# Shaping a minibinder against a DUF1902 protein

The target is a DUF1902 domain-containing protein from Pseudonocardiaceae.

Target sequence: MNSTIAIMLQFDWGTGPFWVSVDGEIPYDCCPDEINEVVPLSDELIDAVAEWDERMQRTYNDDVPQDSGIQDPEEEARWKDEGRELARRLKAEVGADVRVEYAPLGGAVEIIEG

Starting binder: RFNWYAIRLRIALRKIRKKVRGSAELLEIAIDIFSSEKNDLINSLDYYEDEEKEYVKEMIEVYEQQIKKLERIKKRLQ

This is the structural model for those sequences.
């Protein structure tokens, strides 16, 4: 019996960037080193998503957490656009049978069709 | 709007999970410790003021999610 898989690319502090739902169940996050256990992705895409995620994750300010994040609004916007492009690459690799979404930080969820 | 207590916890537990993921023995130890710490929070929940309860509930959820992740990794090693 084939599983129904949905993947959302979403940044959140301290989570993996791949949010996986199997058979309509509540999504769980997967780190880049875990995602191939769910769907086969190229190393190039996994590394690109990992770098994208880490660029924001490393802005976490343990001393003053409220200061966390990319401070330049234009740089943050470019980072969000890069995430959307990575989600398109993800859709291209997983094909029509896996639903792919992108959740830009602070914005509404987007369905990625290709 | 961010619950930075829960975020700090999640980051710390994720680091531990990454260190133990290759050993079934260490995974079992981590599951036991995380479960014990989660239960301590659950048992103390009524002593917190209402505003603090919401932060603590989110921390409990962090433990629950990390325990689930450890269980999945442990199952795959079997």

All structures and changes in binding described here are computed from modelled interfaces, not measured.

## Helix 1 and the target loop at D12

What does R10I do in the binder's helix 1? R10 forms a salt bridge with target D12, hydrogen-bonds to the backbone of target W13 and rests against target G14 and T15.

Prediction: The modelled interface deteriorates, and no reliable pose emerges. Isoleucine offers neither a charge nor a side-chain hydrogen bond, which probably leaves this loop without a partner. The starting design remains the template, the best design so far and the base for each new candidate.

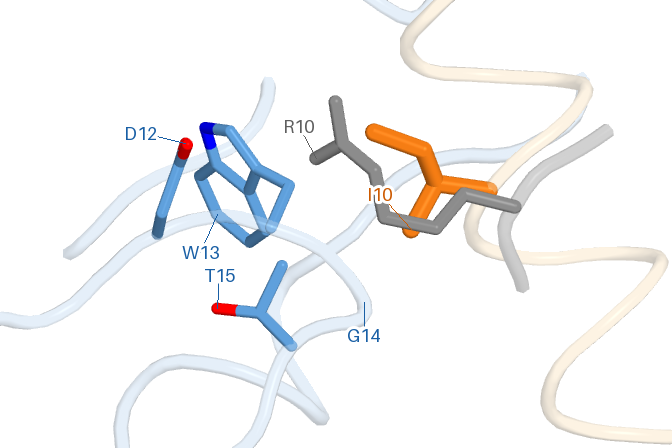
R10I beside target D12, W13, G14 and T15, with the old side chain gray, the new one orange and target residues blue. Here and below, any dashes link polar atoms that lie close in one sampled model; the discussion ignores those that don't recur across predictions.

What about R10G together with K18M? The first replacement removes the same arginine, and the second a helix 1 lysine that grazes target C31 and D33.

Prediction: This candidate is predicted to bind worse, with its placement uncertain. Glycine cannot pair with target D12 and tends to loosen helices, but the two replacements cannot be separated here.

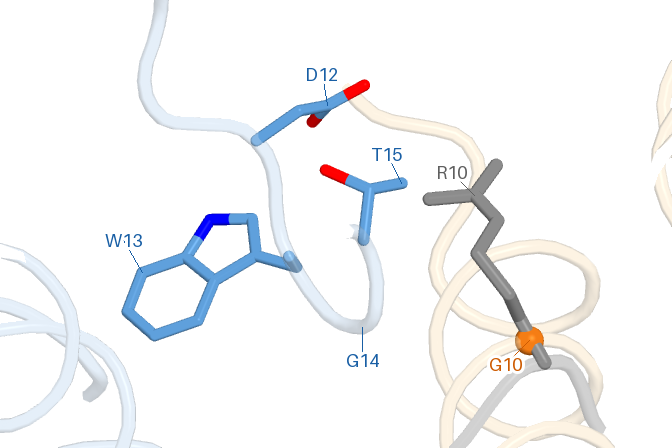
R10G with target D12, W13, G14 and T15.

How does R10K fare, putting lysine in place of the arginine that pairs with target D12?

Prediction: The predicted effect is strongly positive, and this candidate becomes the template. K10 keeps the salt bridge and packs against target D12 and T15, giving up the hydrogen bond to target W13. Binder R17 gains a salt bridge to target D29 as binder K69 loses one, and binder Q65 meets target W19. Lysine's smaller charged tip may fit the loop better and let the neighbours settle.

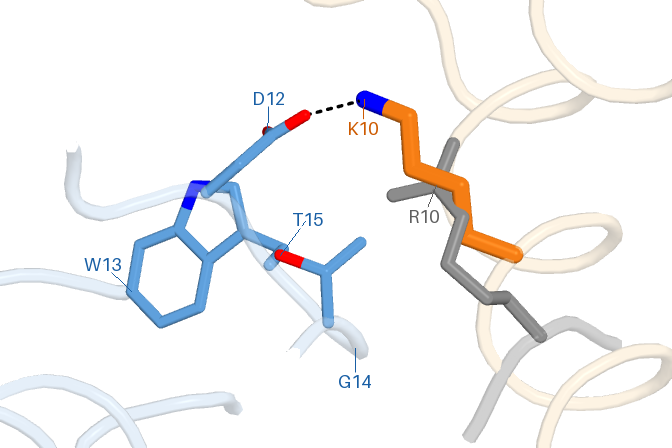
R10K with target D12, W13, G14 and T15.

Does F2L matter, in the loop before helix 1? Binder F2 only brushes target W13 in this template.

Prediction: The modelled interface is essentially unchanged, and the template stays. L2 also just brushes that tryptophan, so the phenyl ring seems to contribute little.

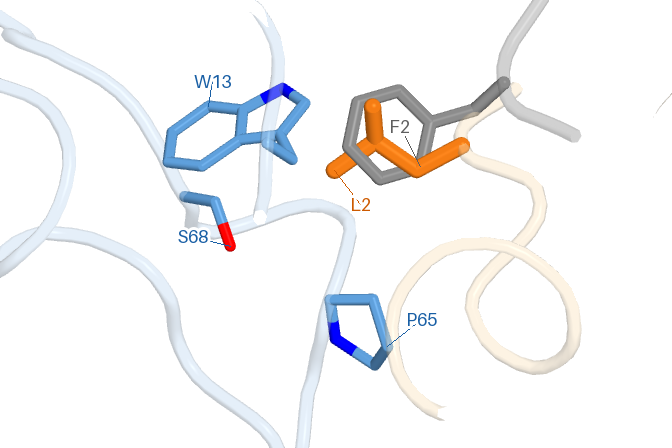
F2L with target W13, P65 and S68.

What follows from I11M, where the binder's isoleucine lies against target Y60?

Prediction: The candidate is predicted to bind worse and is set aside. M11 touches both target W13 and Y60, but the pose shifts, and binder K10 loses its packing on target D12 and T15. The longer side chain may push helix 1 out of place, so touching more of the target need not help.

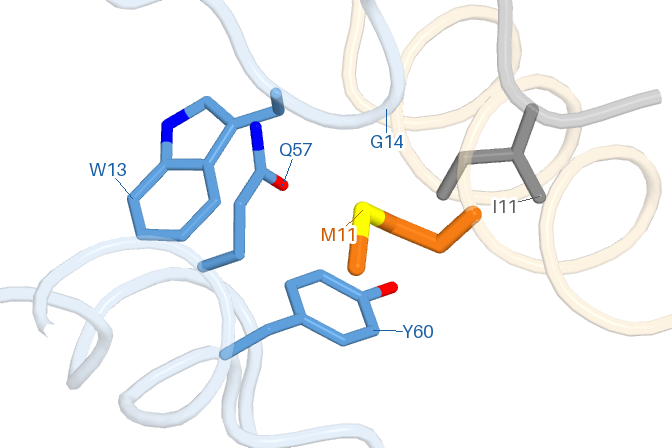
I11M with target W13, G14, Q57 and Y60.

And K10Y, which puts an aromatic ring where the binder's lysine pairs with target D12 and lies against target T15?

Prediction: The modelled interface deteriorates sharply, with no dependable pose. Tyrosine is bulky and uncharged, and presumably cannot stand in for the salt bridge. K10 stays.

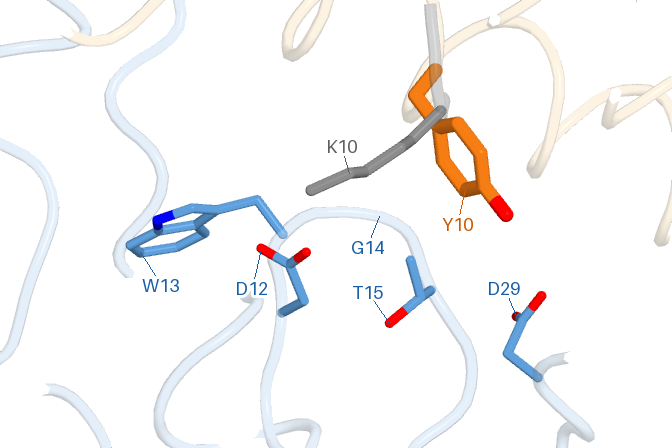
K10Y with target D12, W13, G14, T15 and D29.

## Helix 3 and the start of helix 1

What happens with E64I and K68L in helix 3? Binder E64 hardly reaches target I26, while binder K68 forms a salt bridge with target E25 and leans on target Y28.

Prediction: The predicted effect is strongly negative, so neither is kept. I64 still hardly reaches target I26, and L68 retains the tyrosine contact without the salt bridge. Binder R76 also loses a hydrogen bond to the backbone of target E37. The lost polar contacts may matter, but either replacement could be responsible.

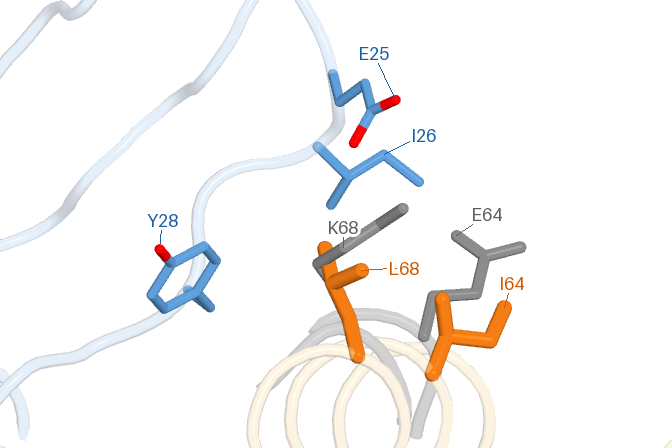
K68L and E64I with target E25, I26 and Y28.

What does E64F do alone, replacing the glutamate at the edge of target I26?

Prediction: This candidate is predicted to bind much worse, although F64 now packs against target I26. Binder R14 loses a hydrogen bond to the backbone of target G14, but that also happens with the neutral F2L. The contacts do not explain the result, and E64 stays.

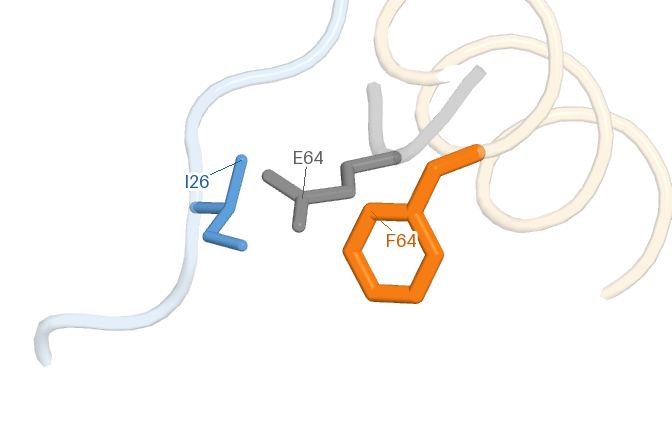
E64F with target I26.

How do W4Y and K69I fare together? Binder W4, early in helix 1, sits against target Y60 and P65. Binder K69, in helix 3, lies on target Y28 and pairs with target E34.

Prediction: The modelled interface deteriorates greatly, and the binder cannot be placed with confidence. A smaller ring may cover the proline and tyrosine less well, and isoleucine cannot form a salt bridge. Either loss could be the cause, and both replacements are dropped.

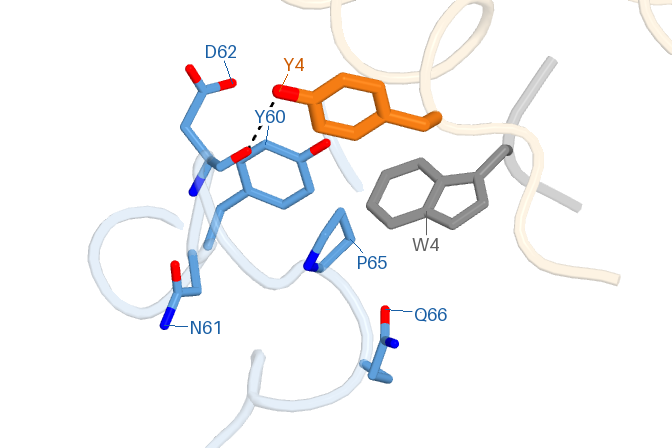
W4Y with target Y60, N61, D62, P65 and Q66.

## The middle of helix 1

What does K10E do, reversing the charge that pairs with target D12?

Prediction: The predicted effect is large and negative, and the pose is unreliable. Glutamate would probably repel the aspartate. Position 10 appears to need a positive charge, and the template keeps its lysine.

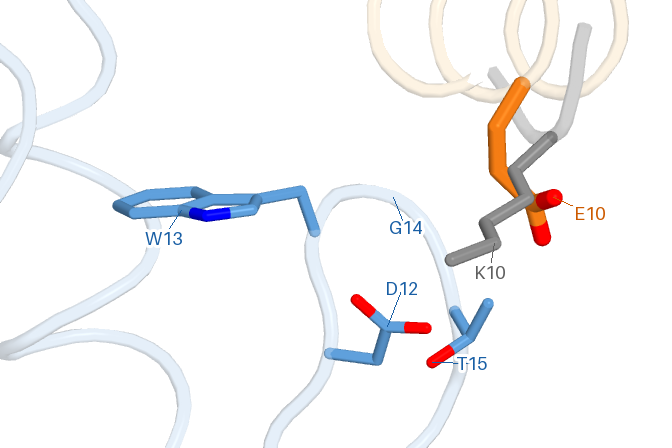
K10E with target D12, W13, G14 and T15.

What about R17K? Binder R17 forms salt bridges with target D29 and E34.

Prediction: The candidate is predicted to bind far worse and has no convincing pose, so R17 stays. Arginine's longer reach and broad, forked tip may engage these acids in a way lysine cannot. The same exchange can thus have opposite effects at two positions along one helix.

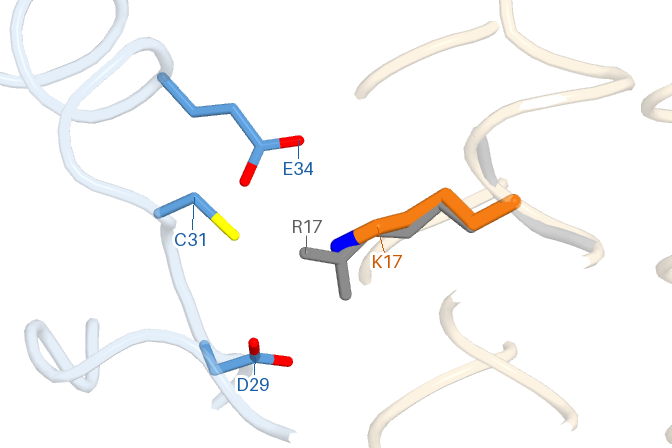
R17K, overlaid on the template's pose, with target D29, C31 and E34.

What comes of R14F? Binder R14 lies on target G14 and hydrogen-bonds to the backbone of target G14 and T15.

Prediction: The modelled interface improves, making this the new template. F14 packs against target G14, T15 and C31. Glycine leaves the backbone open to a flat ring, which may be worth more than the hydrogen bonds surrendered. Binder I11 now reaches target W13, and binder R21 pairs with target D33. Meanwhile binder R17 lets go of target E34, and binder K10 loses its packing but keeps its salt bridge.

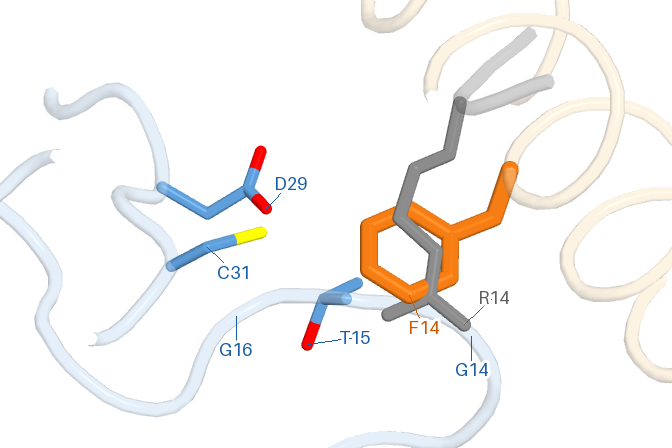
R14F with target G14, T15, G16, D29 and C31.

How does R17E fare, now that the binder's arginine pairs only with target D29?

Prediction: The predicted effect is strongly negative, and the template holds. E17 merely skims target C31, while binder K69 switches its salt bridge from target E34 to D29. An acid probably sits poorly in this acidic patch, and the lysine's move evidently does not compensate.

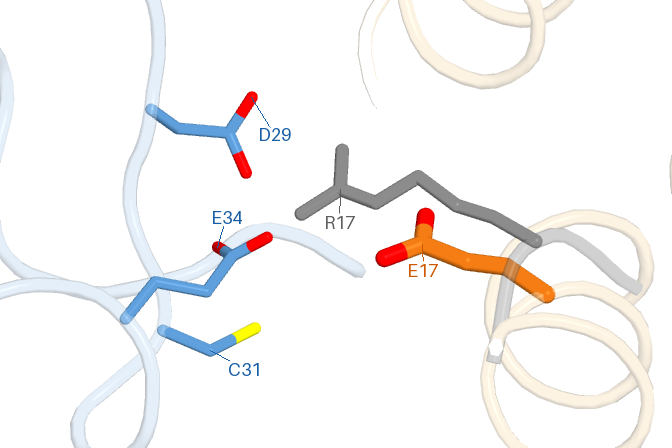
R17E with target D29, C31 and E34.

And R17Y with K69E? Binder R17 pairs with target D29, while binder K69, over in helix 3, hydrogen-bonds to that residue's backbone and pairs with target E34.

Prediction: This pair is predicted to bind much worse, without a trustworthy pose, and is discarded. Removing one positive charge and reversing another probably mismatches the acidic surface, though each replacement's share is unknown.

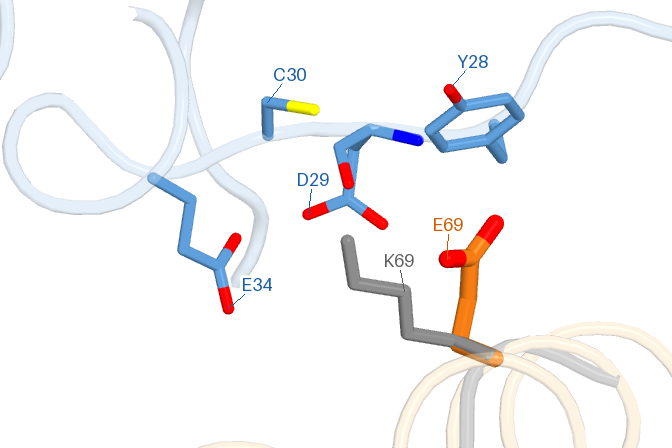
K69E, overlaid on the template's pose, with target Y28, D29, C30 and E34.

## Along both helices

What does K68E do in helix 3? In the current template, binder K68 only grazes target I26.

Prediction: The modelled interface stays about the same, as does the template. E68 makes no lasting contact with the target. Charge reversal is probably tolerated because this lysine no longer has a salt bridge to lose.

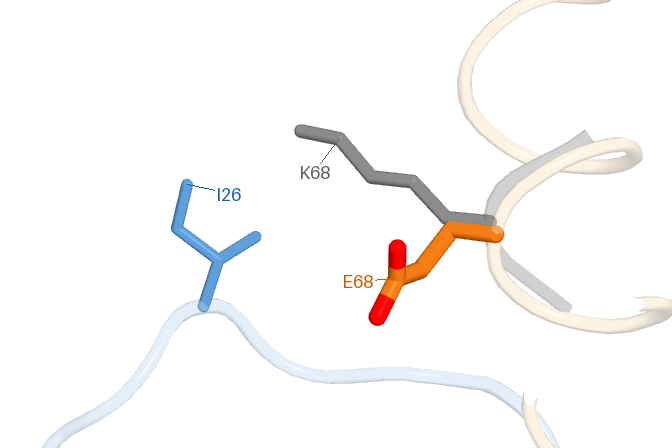
K68E with target I26.

What follows from R8N with R72Y? Binder R8, in helix 1, hydrogen-bonds to target Y60 and holds target D62 through a salt bridge and a backbone hydrogen bond. Binder R72, in helix 3, rests on target Y28.

Prediction: The predicted effect is negative, so both arginines stay. N8 keeps the bond to target Y60 but loses target D62, and Y72 scarcely meets target Y28. The long arginines may reach partners that their replacements miss, though neither is tested alone.

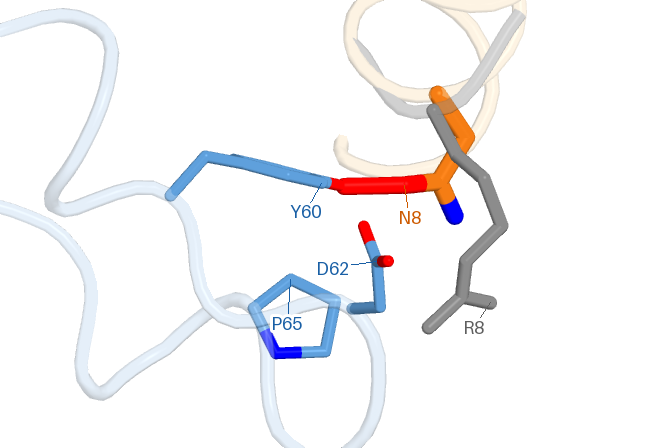
R8N with target Y60, D62 and P65.

What about K18M by itself, where the binder's lysine lightly touches target C31?

Prediction: The candidate is predicted to bind about as well as the template and is not adopted. M18 packs against the cysteine with no clear benefit. This suggests that R10G drove the earlier paired result, although the template has changed since.

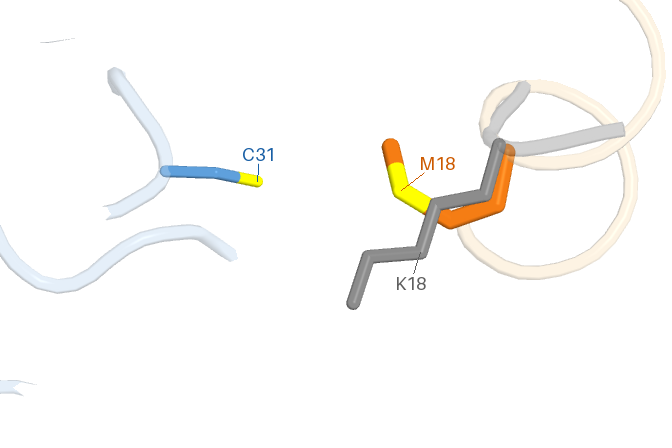
K18M with target C31.

How do F2I and I11V fare together? Binder F2 now has no persistent target contact, and binder I11 sits against target W13 and Y60.

Prediction: The modelled interface improves, and both replacements enter the template. I2 also lacks a persistent contact, while V11 touches the same aromatic residues as before. A smaller side chain may let helix 1 seat more comfortably, which would fit the result with methionine. The contacts show no clear cause, however, and neither replacement is isolated.

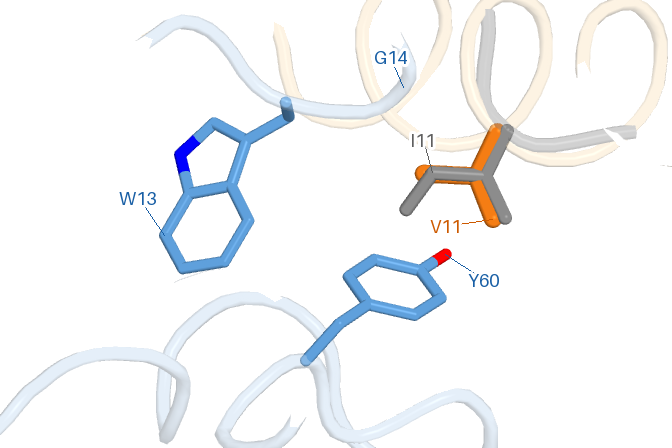
I11V with target W13, G14 and Y60.

What happens with K10R and I73K? Binder K10 pairs with target D12, and binder I73, in helix 3, just brushes target E34.

Prediction: The candidate is predicted to bind far worse and is not kept. Yet R10 retains the salt bridge and adds a hydrogen bond to the backbone of target W13, while K73 pairs with target E34 and E37. Packing is lost between binder W4 and target S68, binder I7 and target Y60, and binder R76 and target E37. The new bonds may come at the cost of fit. That agrees with the earlier preference for lysine at position 10, but I73K could contribute too.

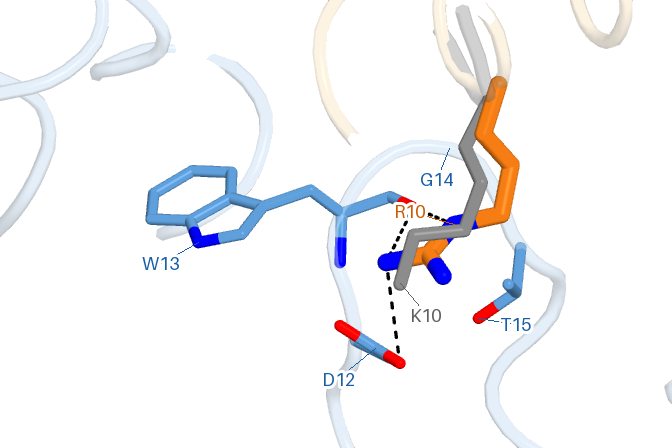
K10R with target D12, W13, G14 and T15.

## The whole interface

The best design carries F2I, R10K, I11V and R14F. It is predicted to bind far better than the starting binder, and its interface is modelled with confidence.

Final binder: RINWYAIRLKVALFKIRKKVRGSAELLEIAIDIFSSEKNDLINSLDYYEDEEKEYVKEMIEVYEQQIKKLERIKKRLQ

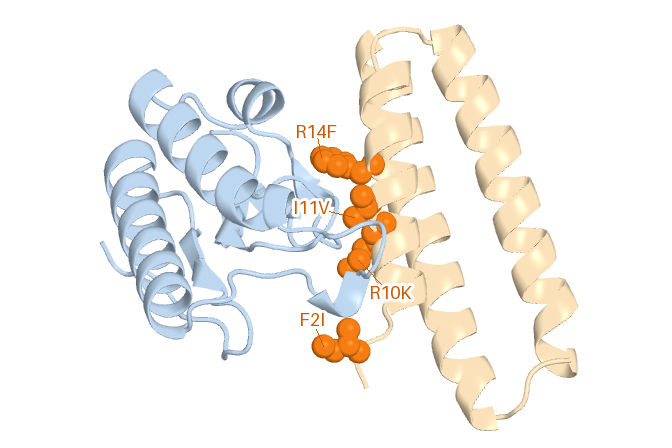
The final complex, with the target pale blue, the binder pale orange and side chains that differ from the start as orange spheres.

The predictions favor a helix 1 that combines close packing with well-placed positive charges. Binder W4 covers target P65, Q66 and S68, and binder R8 also rests on that proline. Binder I7 and V11 meet target W13 and Y60, with a compact, branched side chain preferred at position 11. Binder position 14 suits a phenyl ring against target G14, T15 and C31.

For the target's acids, the predictions favor lysine at binder position 10, facing D12, and arginine at position 17, facing D29. Binder R21 pairs with target D33 and E34. In helix 3, binder K69 holds target D29 and E34, binder R72 rests on target Y28, and binder R76 pairs with target E37, although none of these is tested alone.

The predictions argue against uncharged or acidic residues at binder position 10, lysine or glutamate at 17, methionine at 11 and hydrophobic replacements at 64. Positions 2, 18 and 68 appear more forgiving. On this target, an added contact or a conserved charge is no guarantee of better predicted binding, because the length and shape of the side chain also seem to count.